# Swapping side chains on a minibinder for a UBP-type domain

A tryptophan in a loop marks this site on the target, a bacterial UBP-type domain-containing protein. Facing it is a helical minibinder of 84 residues.

Target sequence: MQTSGCRHLDSIHDVRPSTTAGCEDCLRVGGSWVHLRLCMECGHVGCCDSSPNRHATKHYHATSHPIIRSLEPGEDWGWCYDDEVMLEADELRPASHPGQEVPAP

Starting binder: SPEDERIVELFKRAGEKLLEREYLAFVEDAFEIVRRMRRDPDFRPFARELRELLRNMQSMSHNEAIRIFMSIEKRFLRVVERRQ

All structures and outcomes here come from computation, and none from experiment. Each design makes one swap in the template, the best binder so far, and only an improvement is carried forward.

## Threonine in place of Leu54

Problem: What does a small, polar residue do here in the binder's third helix?

Solution: Predicted binding is far weaker. Both side chains only graze target Met86, and binder Gln58 gains contact with target Val85, so the contacts leave the drop unexplained.

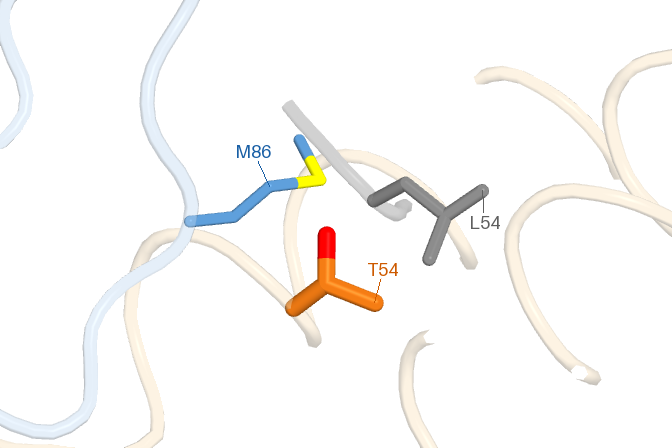
Threonine (orange) in place of Leu54 (gray), with target Met86 (blue). Here and below, any dashes link polar atoms that lie close in one sampled model; only those that persist from model to model count as bonds in the text.

## Histidine in place of Arg55

Problem: How does histidine fare at the next position?

Solution: The design is a poorer predicted binder. Arginine touches target Gln2 and forms a salt bridge with Glu88; histidine rests against Met86 and Glu88, hydrogen-bonding to the latter. Binder Arg51 also loses its bridge to Glu88. These losses probably outweigh a new bridge from binder Arg35 to target Glu75.

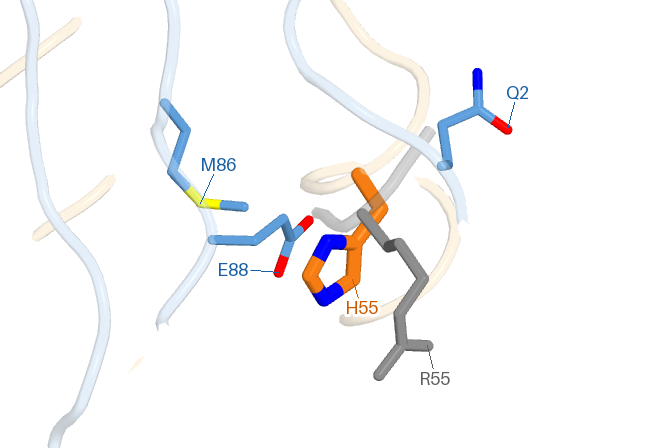
Histidine in place of Arg55, with target Gln2, Met86 and Glu88.

## Glutamine in place of Glu28

Problem: What follows from neutralizing this second-helix acid?

Solution: The modelled interaction gets weaker. Glutamine still touches target Trp77, the loop tryptophan, but loses the salt bridge to Arg37 and the hydrogen bond to Asp49's backbone. Since size hardly changes, charge seems to matter.

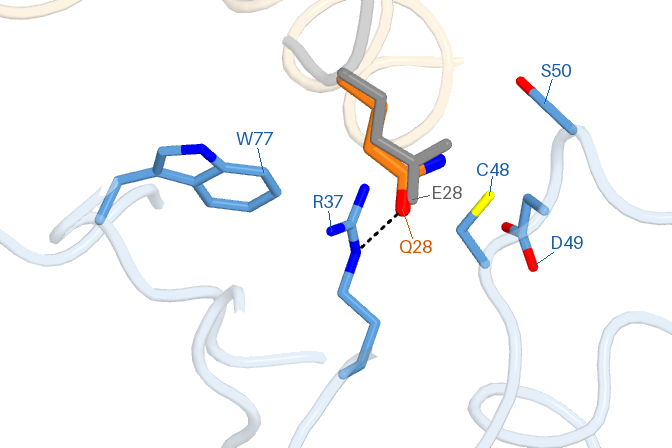
Glutamine in place of Glu28, with target Arg37, Asp49 and Trp77.

## Lysine in place of Arg51

Problem: What happens with a different positive residue in the third helix?

Solution: The design is less likely to bind, by the model. Arginine pairs with target Glu88, while lysine makes no lasting contact, perhaps because its reach is shorter.

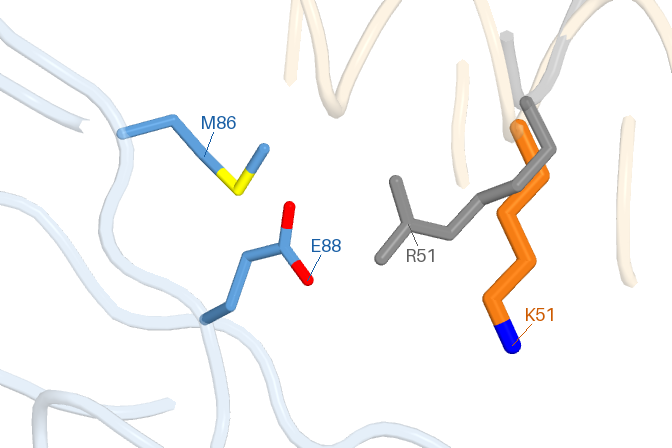
Lysine in place of Arg51, with target Met86 and Glu88.

## Threonine in place of Arg55

Problem: How does a short, hydroxyl-bearing side chain compare?

Solution: Predicted binding is weaker. The contact with target Gln2 goes, and the salt bridge to Glu88 becomes a hydrogen bond, probably an incomplete substitute for paired charges.

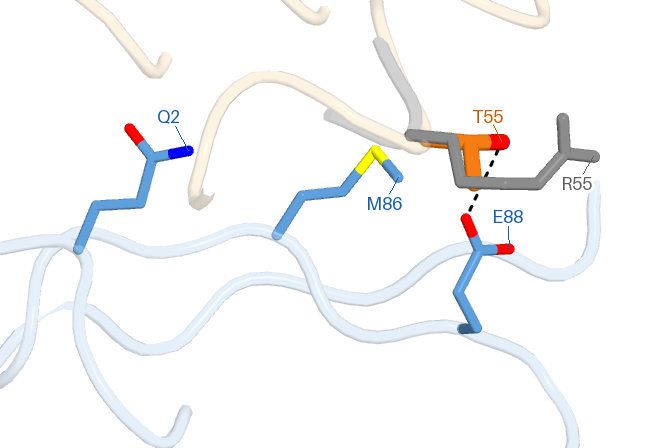
Threonine in place of Arg55, with target Gln2 and Glu88.

## Proline in place of Leu54

Problem: What does proline do at this third-helix position?

Solution: It gives a poorer predicted binder. Like leucine, it only brushes target Met86, but binder Val27 loses its contact with that residue. Proline lacks a backbone amide hydrogen and may disturb the helix.

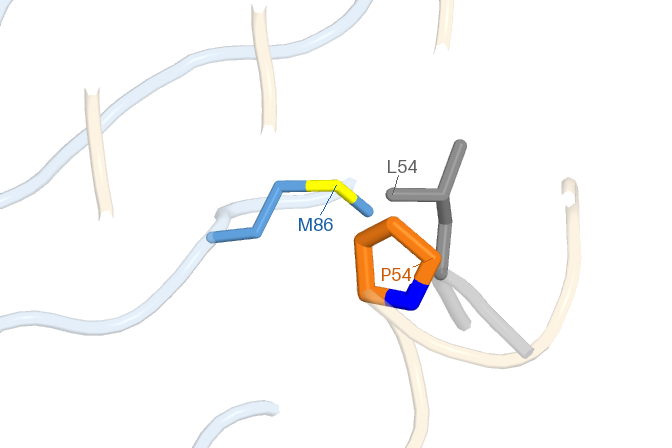
Proline in place of Leu54, with target Met86.

## Lysine in place of Arg55

Problem: What if the swap here preserves the positive charge?

Solution: The modelled interaction weakens. Lysine still lies against target Gln2 but no longer pairs with Glu88. All three replacements lose this bridge, which suggests that arginine's geometry helps form it.

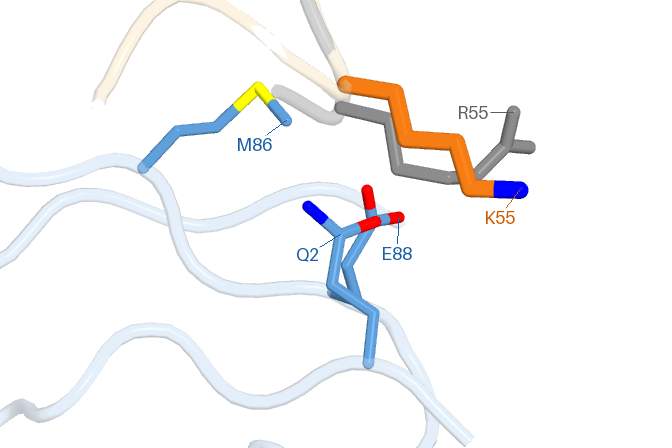
Lysine in place of Arg55, with target Gln2 and Glu88.

## Glutamate in place of Asp29

Problem: Does lengthening this second-helix acid matter?

Solution: Predicted binding is about the same. Either residue only skims target Ser50. Binder Glu32 no longer sits near the like-charged target Glu75, with no evident benefit.

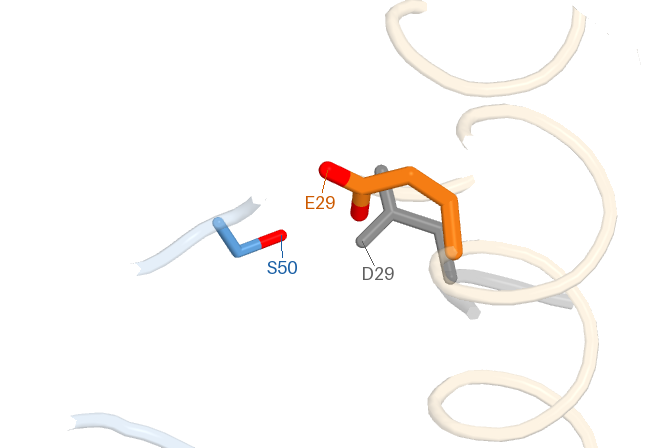
Glutamate in place of Asp29, with target Ser50.

## Methionine in place of Leu24

Problem: How does an unbranched hydrophobic residue fare here in the second helix?

Solution: By the model, binding becomes less likely. Leucine nestles against target Trp77, Trp79 and Tyr81. Methionine keeps the last two but trades Trp77 for Asp49, plausibly a poorer partner for a nonpolar chain.

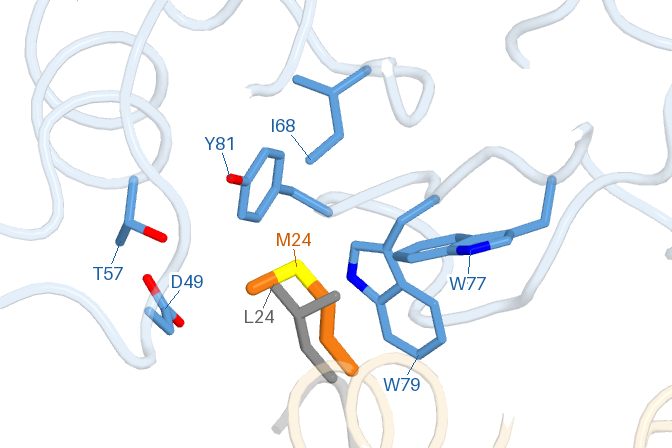
Methionine in place of Leu24, with target Asp49, Trp77, Trp79 and Tyr81.

## Glycine in place of Leu24

Problem: What if this side chain is removed?

Solution: The design is a far poorer predicted binder, and the model cannot place it reliably on the target. Glycine offers nothing to cover the three aromatic residues and may also loosen the helix.

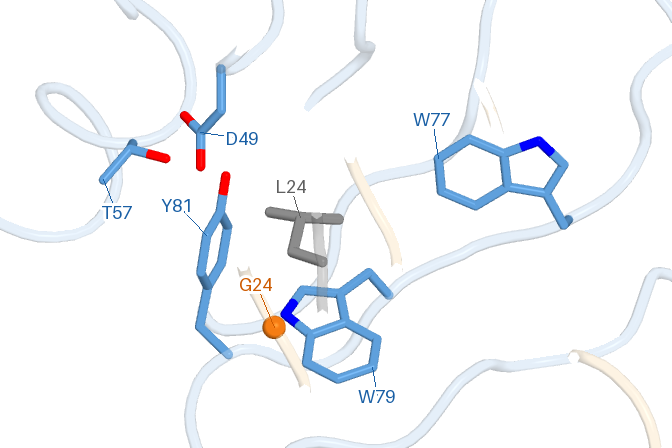
Glycine in place of Leu24, with target Trp77, Trp79 and Tyr81.

## Glutamate in place of Phe31

Problem: What happens when an acid replaces this second-helix ring?

Solution: Predicted binding is weaker. Both residues touch target Trp77 and Met86, but holding a charge against these largely nonpolar side chains is probably costly.

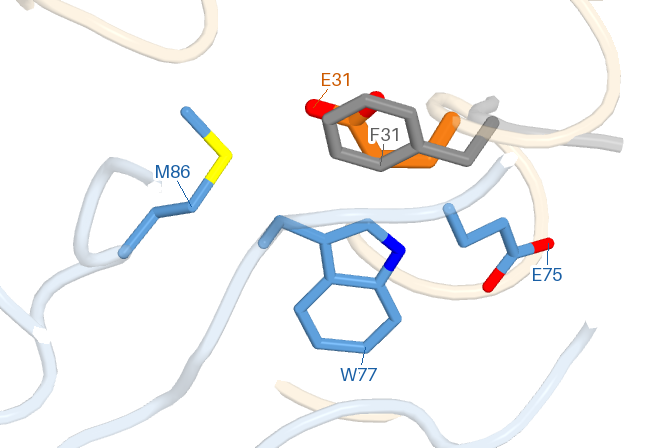
Glutamate in place of Phe31, with target Glu75, Trp77 and Met86.

## Histidine in place of Leu24

Problem: How does a small, polar ring compare with leucine?

Solution: The design is a better predicted binder and becomes the template. Histidine leaves target Trp77 but stays against Trp79 and Tyr81. Binder Arg35 and Arg51 gain salt bridges to target Glu75 and Asp76 respectively, while binder Glu28 loses some packing and its hydrogen bond to target Asp49. Ring-to-ring contact and the new bridges may explain the gain.

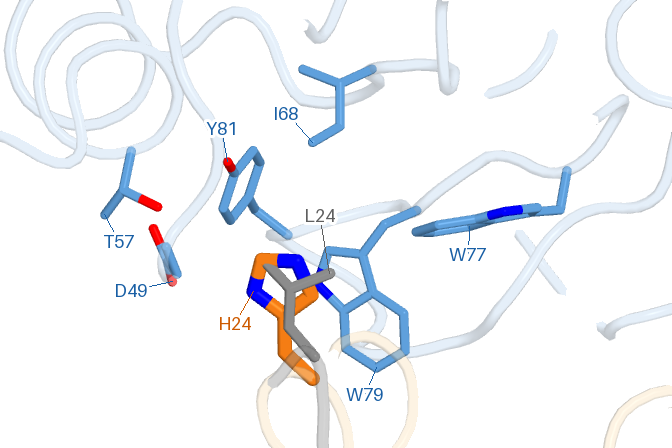
Histidine in place of Leu24, with target Trp77, Trp79 and Tyr81.

## Tyrosine in place of Phe31

Problem: With His24 in the template, what does a hydroxyl on this ring do?

Solution: The design is far less likely to bind, by the model. No dependable arrangement of the complex emerges. Possibly the hydroxyl cannot fit where phenylalanine meets target Trp77 and Met86.

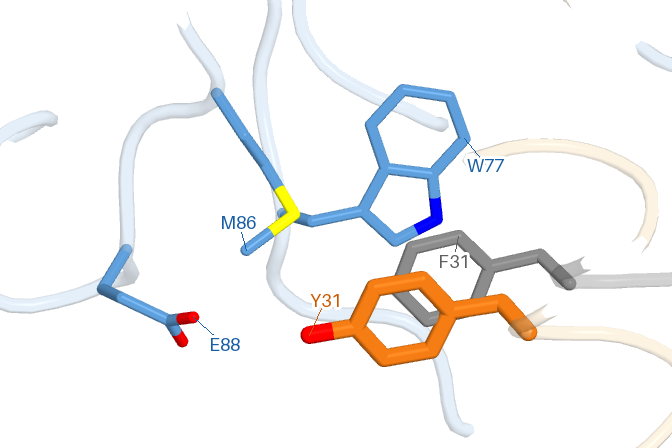
Tyrosine in place of Phe31, with target Trp77, Met86 and Glu88.

## Tyrosine in place of Val27

Problem: What does a large ring between binder His24 and Phe31 do?

Solution: The modelled interaction gets stronger, and this design becomes the template. Tyrosine keeps valine's contacts with target Trp77 and Met86 and also reaches Trp79, probably covering the aromatic patch more fully. Binder Glu28 regains its hydrogen bond to target Asp49's backbone, although this brings two acids close.

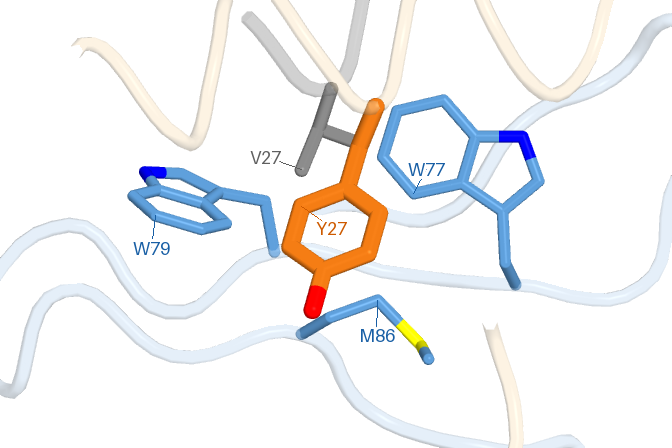
Tyrosine in place of Val27, with target Trp77, Trp79 and Met86.

## Aspartate in place of Glu28

Problem: With His24 and Tyr27 present, how does a shorter acid fare?

Solution: Predicted binding is weaker. Aspartate retains the salt bridge to target Arg37 but loses the backbone hydrogen bond to Asp49 and the packing against Asp49 and Trp77. Length appears to count alongside charge.

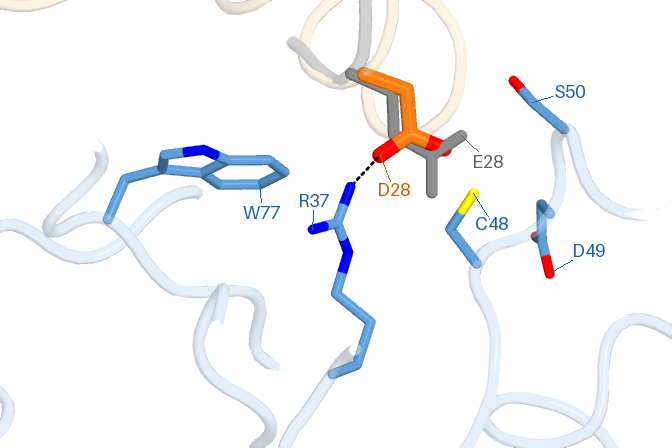
Aspartate in place of Glu28, with target Arg37, Asp49 and Trp77.

## Methionine in place of Phe31

Problem: How does a flexible nonpolar chain compare with the ring?

Solution: The modelled interaction gets far weaker. In this template phenylalanine touches target Glu75, Trp77 and Met86; methionine keeps only Trp77. Binder Tyr27 also loses target Trp77, and binder Glu28 its hydrogen bond, suggesting that the ring helps seat its neighbors.

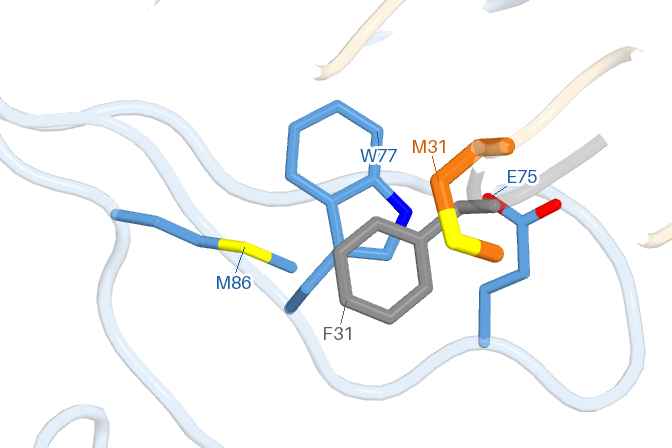
Methionine in place of Phe31, with target Glu75, Trp77 and Met86.

## What this target wants from a binder

The best design carries histidine in place of Leu24 and tyrosine in place of Val27, and is a far better predicted binder than the start.

Final binder: SPEDERIVELFKRAGEKLLEREYHAFYEDAFEIVRRMRRDPDFRPFARELRELLRNMQSMSHNEAIRIFMSIEKRFLRVVERRQ

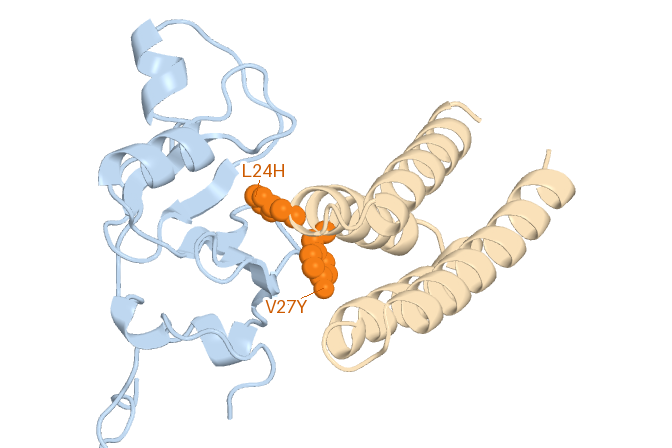
The final complex, with the target pale blue, the binder pale orange, and binder His24 and Tyr27 as orange spheres.

The predictions favor a row of rings on the binder's second helix: histidine at 24 against target Trp79 and Tyr81, tyrosine at 27 across Trp77, Trp79 and Met86, and phenylalanine at 31 against Glu75, Trp77 and Met86.

Around these rings, they favor long, charged side chains. Binder Glu28 reaches both target Arg37 and the Asp49 backbone, binder Arg35 pairs with target Glu75, and binder Arg51 with target Asp76 and Glu88. Leucine at 54 and arginine at 55 beat every replacement tried in the starting binder, though neither is a main contact in the final complex.

The swaps to avoid most, by the model, are glycine at 24, tyrosine or methionine at 31, and threonine at 54. Even conservative swaps, such as lysine for arginine at 51 or 55 and aspartate or glutamine at 28, weaken predicted binding.